# Reading a nanobody interface on a rhodanese domain

The surface our nanobody covers is a stretch of helix with a group of loops beside it, mixing hydrophobic side chains with arginines and a glutamine. It belongs to a rhodanese domain-containing protein from Boreoeutheria.

Here is the target: MAGEPTVSLPELRSLLASGRARLFDVRSREEAAAGTIPGALNIPVSELESALQMEPAAFKALYSAEKPKLEENLIFFCQIGKRGLQATQLAQRLGYKGYGLLAGRW

And here is the starting nanobody: QVQLVESGGGLVQVGGSLRLSCVVSGSISDDYWTGWYRQAPGKRREMVADIIIDELIMYAGSVKGRFTISRDNAKKTSYLQMNNVKPEDTGVYYCRLLELDDYWGQGTQVTVSS

Structure prediction before any mutation:
């Protein structure tokens, strides 16, 4: 592990098929408003720690979505991998199963 | 060495269609992250569409429903199908491979005229 937990394509498909995966766009609000993956919840990485520590009702009020549960698999993406890595590490410190999307390599 | 070559740009009338192609020279896997970006004069380069896997495709809001990204691995080619084009779609279109070291094509000009 080069210091980050990531998911391969087979692992990603398995997690999505499980029904317990949540996809998060950790880019800025401006980037996500310009376009994101359908079904992803945008929480900029700068506010992710506060978001995962707030009460479920407050989370729902702020993000219009249910706060993730500890048993769910949280998949974080950005178009450049550093924010995804930061989000993954932060979520794991808080007790979540956090994963970053893996960019392909030649 | 990996290189990307875009083609298919040109002049198209408002409401028309155009298909851009990006041919990858080199060995690629089925799991690569590829996308199309565009830059209008005086503006920043912006994402148009990204394909991570066939199940995870991202479109800019301004092109959703009009443009479609696809990939033909046998031909080592990705496509951007542009339908119902508008004047604001004018610009240089670049294909991109998203990796630790990003790879970009040289761009192909699309000009939408009324």

Every structure we look at, and every change in binding, comes from computation rather than measurement. Residues are numbered sequentially along each chain, without an antibody numbering scheme. Substitutions are always in the binder, and each round is built on, and compared with, the running best.

## Round 1: I53E+M58S+R96Y+E99I

In CDR2, I53 rests against target L9 and L12, while M58 reaches target G35, T36, I37, F77 and Q79. In CDR3, R96 grazes target Q79 and I80, and E99 grazes A103 through R105.

For this binder, the set is predicted to hinder binding severely. No reliable pose emerges. Making two hydrophobic contact residues polar is a plausible cause, but we cannot separate the four substitutions.

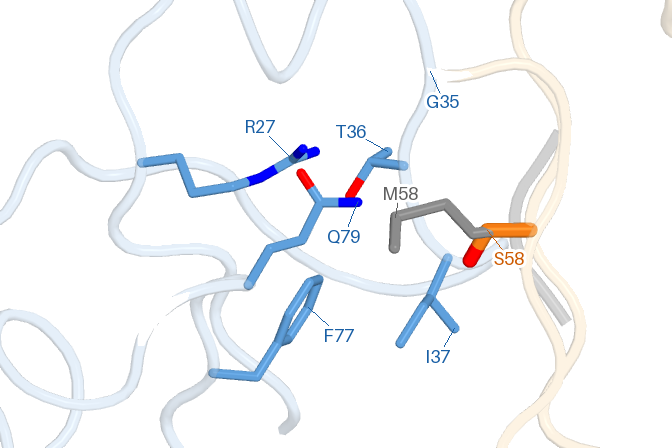
M58S overlaid on the earlier pose near target G35, I37, F77 and Q79, with the old side chain gray, the new one orange and target residues blue. Each close-up shows one of several predicted models, with close polar atoms joined by dashes; the text counts only contacts that most of the models share.

## Round 2: Y32S

Y32, in CDR1, has no consistent contact with the target.

Binding-wise, the variant is predicted to be impaired, and its placement becomes uncertain. Contacts don't explain this; perhaps the ring supports the loop's shape.

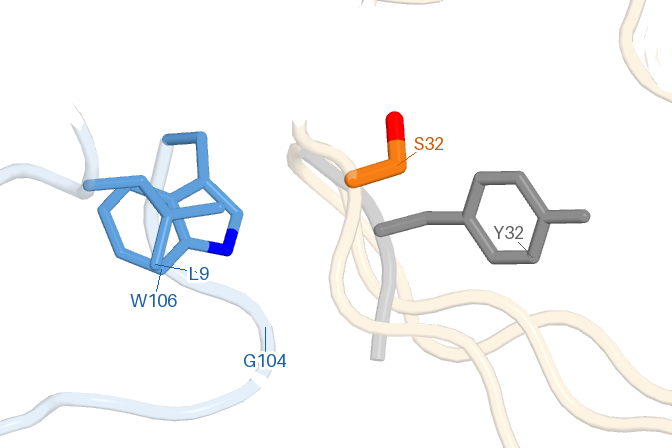
Y32S with target L9, G104 and W106.

## Round 3: L100V

L100, in CDR3, lies against target R105.

In the model, L100V seems not to matter for binding, so we keep the starting design. Valine only skims target G104 and R105, while binder W33 picks up target L102. The leucine's contact looks dispensable.

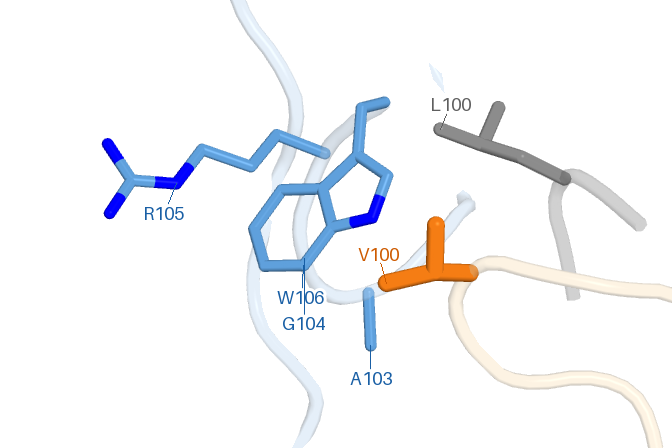
L100V with target A103 through W106, the old binder overlaid on the new pose.

## Round 4: L100G

Now the same leucine, leaning on target R105, loses its side chain entirely.

The predicted effect on binding is favorable, and this becomes the running best. Glycine holds no lasting contact, but binder L98 gains target A103, while binder L56 loses target L12. Glycine's backbone freedom may let CDR3 settle more comfortably.

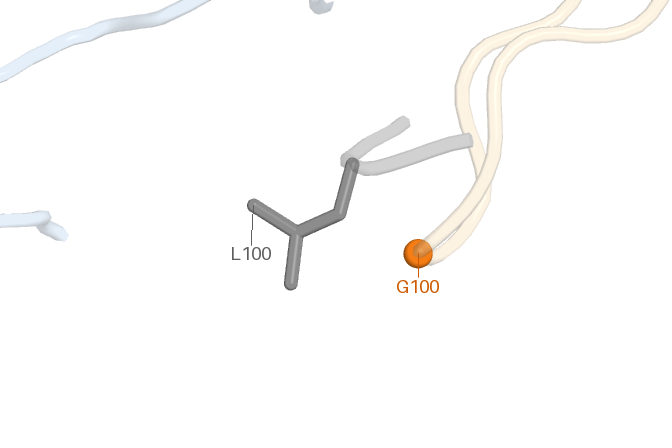
L100G, the old binder overlaid on the new pose, with no target residue close enough to draw.

## Round 5: D54E

D54, in CDR2, just brushes R13 on the target helix.

For this binder, D54E is expected to help binding, and we carry it forward. Glutamate forms a salt bridge with R13, presumably because its extra methylene supplies the reach. Binder D31 gives up its own bridge to R13. Binder W33 trades target F77 for C78 and Q79, and binder I52 trades target I37 for W106.

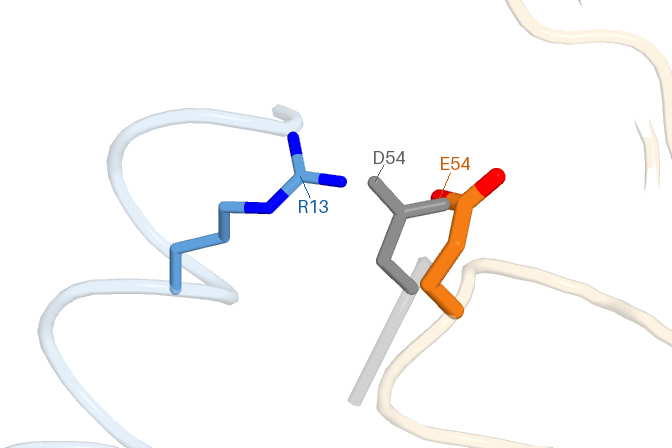
D54E with target R13.

## Round 6: I52V+E54W+I57P+Y59F

All four sit in CDR2. I52 contacts target W106, E54 pairs with R13, I57 skims I37 and P38, and Y59 skims A34 through T36.

Binding-wise, the variant is predicted to be badly impaired, with no dependable pose. Losing the salt bridge could contribute, as could proline's constraint on the backbone, but neither is tested alone.

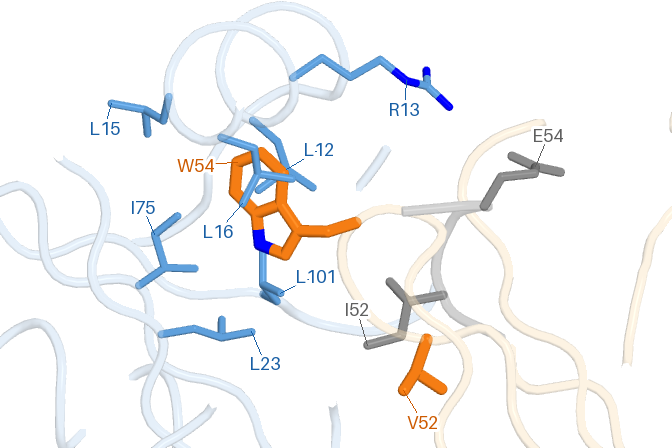
E54W and I52V overlaid on the earlier pose, near target L12, R13, L16 and L101.

## Round 7: W33I+R96A+L98N+D102M

W33, in CDR1, spreads across target C78, Q79 and L101 through A103. In CDR3, R96 meets target I80, L98 meets I80 and A103, and D102 grazes I80.

In the model, this combination seems to hurt binding. The pose shifts: I33 touches target L9 and L102, N98 touches L102, and A96 and M102 have no regular partner. Binder Y37 loses its hydrogen bond to target Q79. Smaller side chains may leave these loops poorly supported, though no single substitution can be blamed.

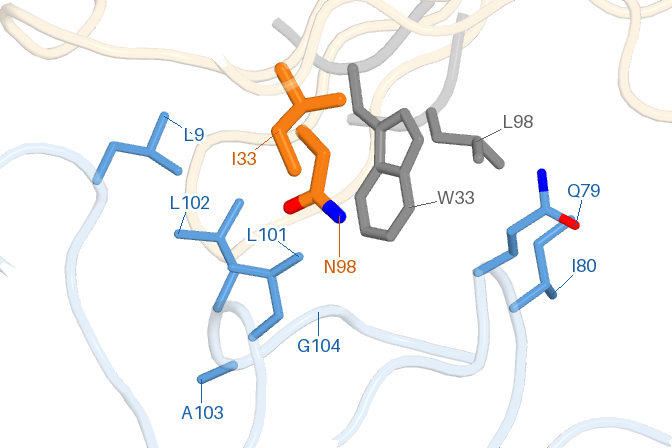
W33I and L98N with target L9, Q79, I80, L102 and A103.

## Round 8: L98A

L98 sits against both I80 and A103 of the target.

The computed effect on binding is detrimental. Alanine keeps only A103, binder W33 loses target C78, and binder R71 ends up near the like-charged target R13. With the rest of CDR3 as it stands, leucine's reach to I80 probably helps seat the binder.

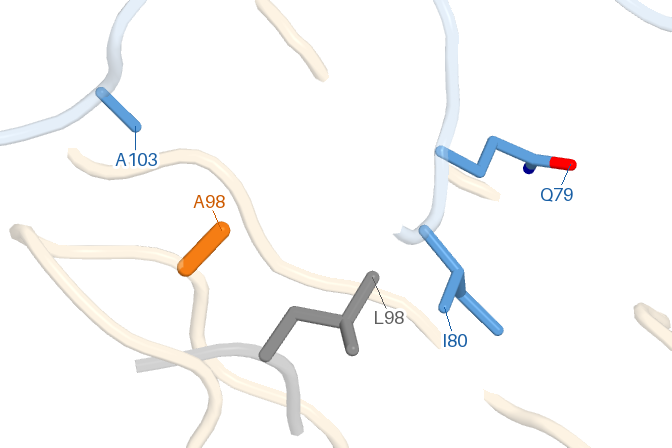
L98A with target Q79, I80 and A103.

## Round 9: L56W

L56, in CDR2, nestles among target L12, L16 and I37.

For this binder, L56W is predicted to hinder binding. Tryptophan keeps those neighbors and adds target P38, but the pose moves and the hydrogen bond from binder Y37 to target Q79 disappears. The larger ring apparently gains its contact at the expense of fit elsewhere.

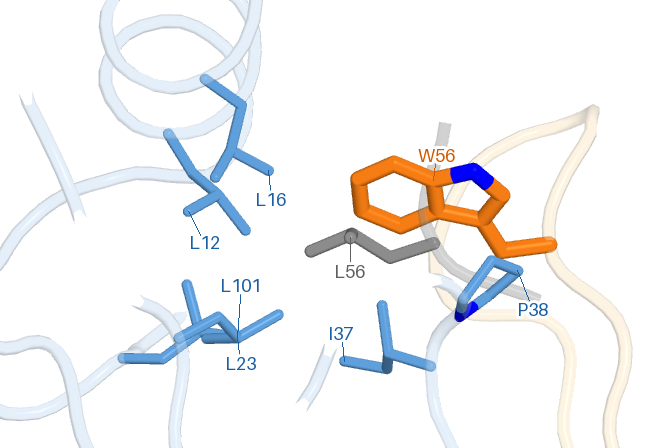
L56W with target L12, L16, I37 and P38.

## Round 10: R96Y

R96, at the base of CDR3, rests on target I80.

Binding-wise, the modelled variant is heavily impaired. Tyrosine lies against target G104 and hydrogen-bonds to its backbone, but in a shifted pose where binder W33 loses target C78 and Q79, and binder M47 loses G35. A rigid ring may not fit where flexible arginine does.

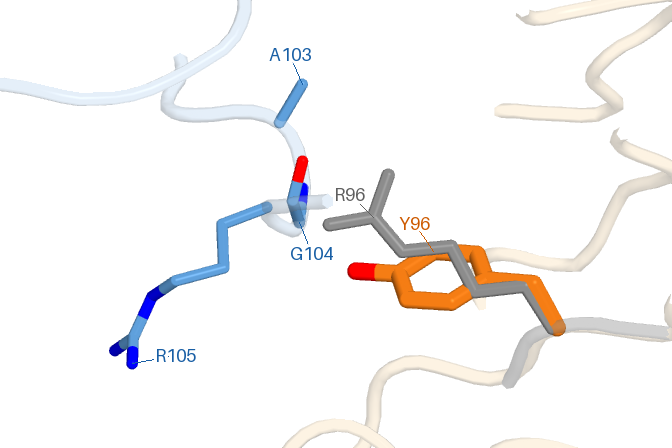
R96Y with target A103, G104 and R105, the old binder overlaid on the new pose.

## Round 11: G100R

G100 now makes only glancing contact with target A103 and G104.

G100R seems to hurt predicted binding. Arginine merely brushes target R105, and binder W33 and M47 again lose those same contacts. We may be paying for lost flexibility, for neighboring positive charges, or both.

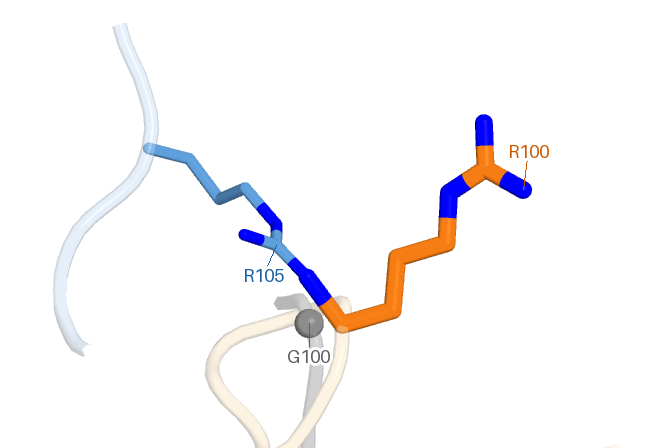
G100R with target R105, the old binder overlaid on the new pose.

## Round 12: E55R

E55, in CDR2, forms a salt bridge with target R13.

The predicted effect on binding is detrimental. Arginine lies against target L16 instead, and although binder D31 picks up a bridge to R13, binder W33 loses target C78 and Q79. The simplest reading is that R13 favors an acidic partner here.

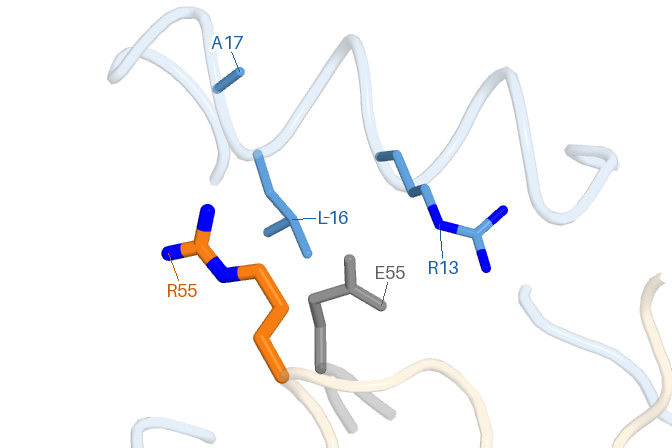
E55R with target R13, L16 and A17.

## Round 13: T34L+L98G+E99R+D102E

T34, in CDR1, has no stable target contact. In CDR3, L98 touches target I80 and A103, E99 skims G104, and D102 skims I80.

For this binder, the set is predicted to help binding greatly, and it becomes the running best. R99 lies along target R105 and hydrogen-bonds to its backbone, while binder D31 gains target L102 and a salt bridge to R105. G98 and E102 touch the target lightly, and L34 makes no steady contact.

Notice that shortening L98 alone was unfavorable in round 8. Perhaps glycine here lets the loop deliver R99, but the credit belongs to all four together.

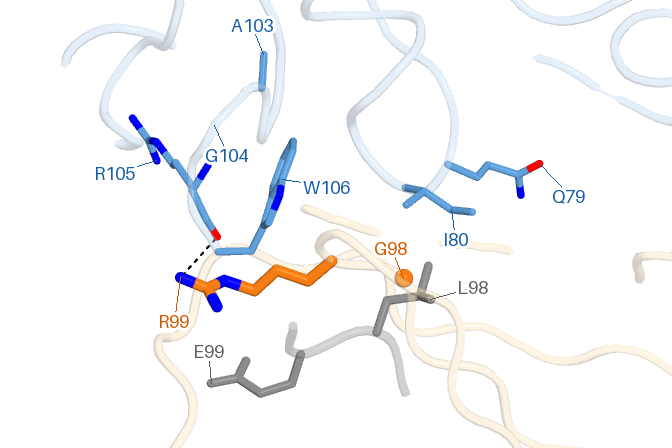
L98G and E99R with target Q79, I80, G104, R105 and W106.

## Round 14: M58N+G98H+R99F+E102V

M58 contacts target R27, G35 through I37, F77 and Q79. G98 grazes target Q79, I80 and L102, R99 bonds to the backbone of R105, and E102 grazes I80.

Binding-wise, the variant is expected to be severely impaired, and the model cannot place it convincingly. As in round 1, methionine gives way to a short polar residue, which is suggestive. But phenylalanine also cannot make R99's side-chain hydrogen bonds, so the cause stays open.

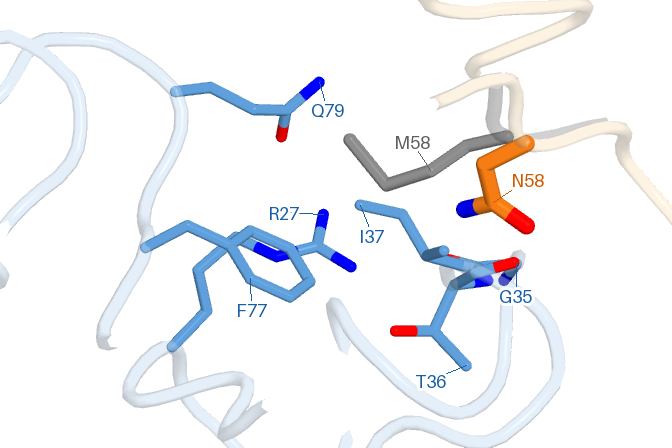
M58N overlaid on the earlier pose, with target R27, G35, I37, F77 and Q79.

## Round 15: I52G

I52, in CDR2, now leans on target L102.

In the model, I52G seems to hurt binding badly, leaving no trustworthy pose. Removing the side chain probably opens a gap against a hydrophobic surface, and may loosen CDR2.

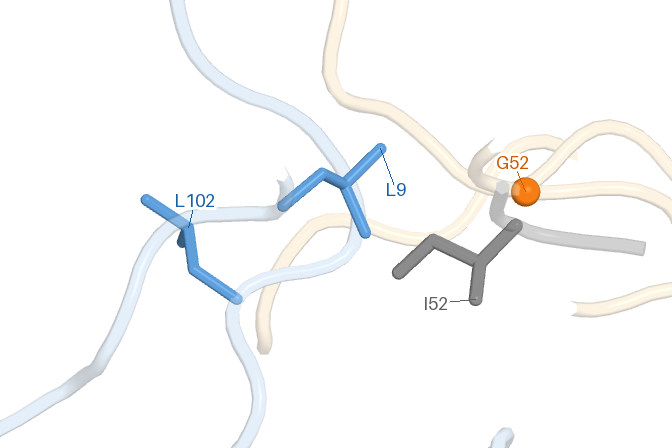
I52G with target L9 and L102.

## Round 16: I52Y

We return to that isoleucine and its contact with target L102, this time introducing a ring.

The predicted effect on binding is favorable, and we keep it. Tyrosine spans target L12, L101 and L102. Binder L56 gains target L101 and binder R99 gains W106, although binder D31 loses its bridge to R105. Taken with the glycine result, this suggests a hydrophobic space that rewards filling.

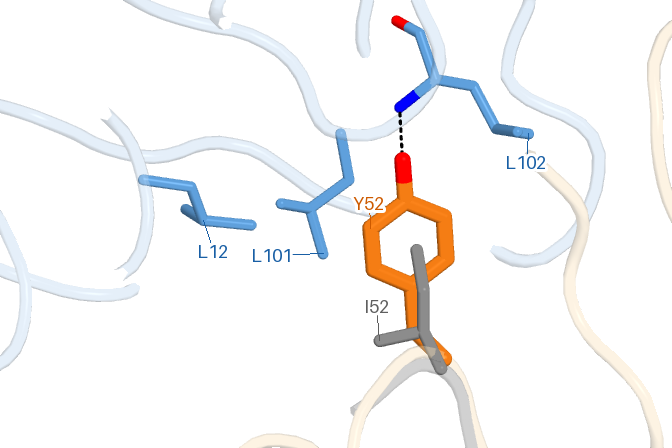
I52Y with target L12, L101 and L102.

## What this target wants

Our best design overall carries T34L+I52Y+D54E+L98G+E99R+L100G+D102E. It is predicted to bind far better than the start, with a confidently modelled interface.

Here is its sequence: QVQLVESGGGLVQVGGSLRLSCVVSGSISDDYWLGWYRQAPGKRREMVADIYIEELIMYAGSVKGRFTISRDNAKKTSYLQMNNVKPEDTGVYYCRLGRGDEYWGQGTQVTVSS

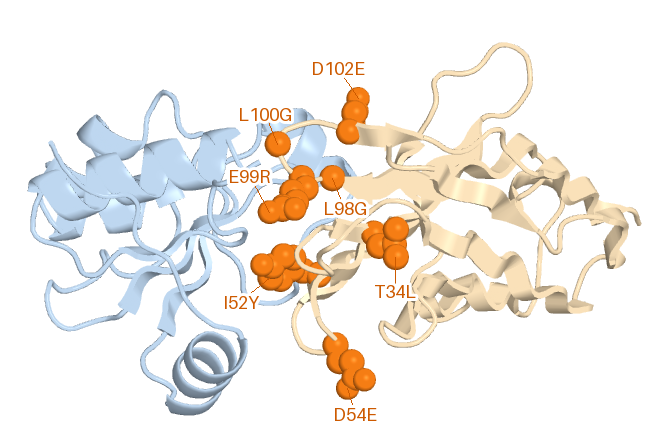
The whole final complex, with the target pale blue, the binder pale orange and side chains that differ from the start as orange spheres.

The predictions favor a hydrophobic CDR2 over the target's helix and nearby leucines: an aromatic at binder position 52, with I53 and L56 alongside. They favor glutamates at 54 and 55 near target R13, although only E55 shows a clear salt bridge in the final model.

Around target Q79, binder Y37 and D50 supply hydrogen bonds, while W33 and M58 supply broad contact and framework M47 covers target G35. These roles rest mainly on the modelled structures, since none of these residues is substituted alone.

In CDR3, the predictions favor arginine at 96, glycine at 100 and, within the round 13 combination, G98 with R99. Here the polar contacts go largely to target backbone: binder R96 bonds to Q79, R99 to R105, and G100 to I80, with G100's backbone also bonding to target K82.

They disfavor emptying position 52, a positive charge at 55 or 100, tryptophan at 56, tyrosine at 96, and shortening L98 to alanine on its own. Even Y32, with no steady target contact, appears worth keeping.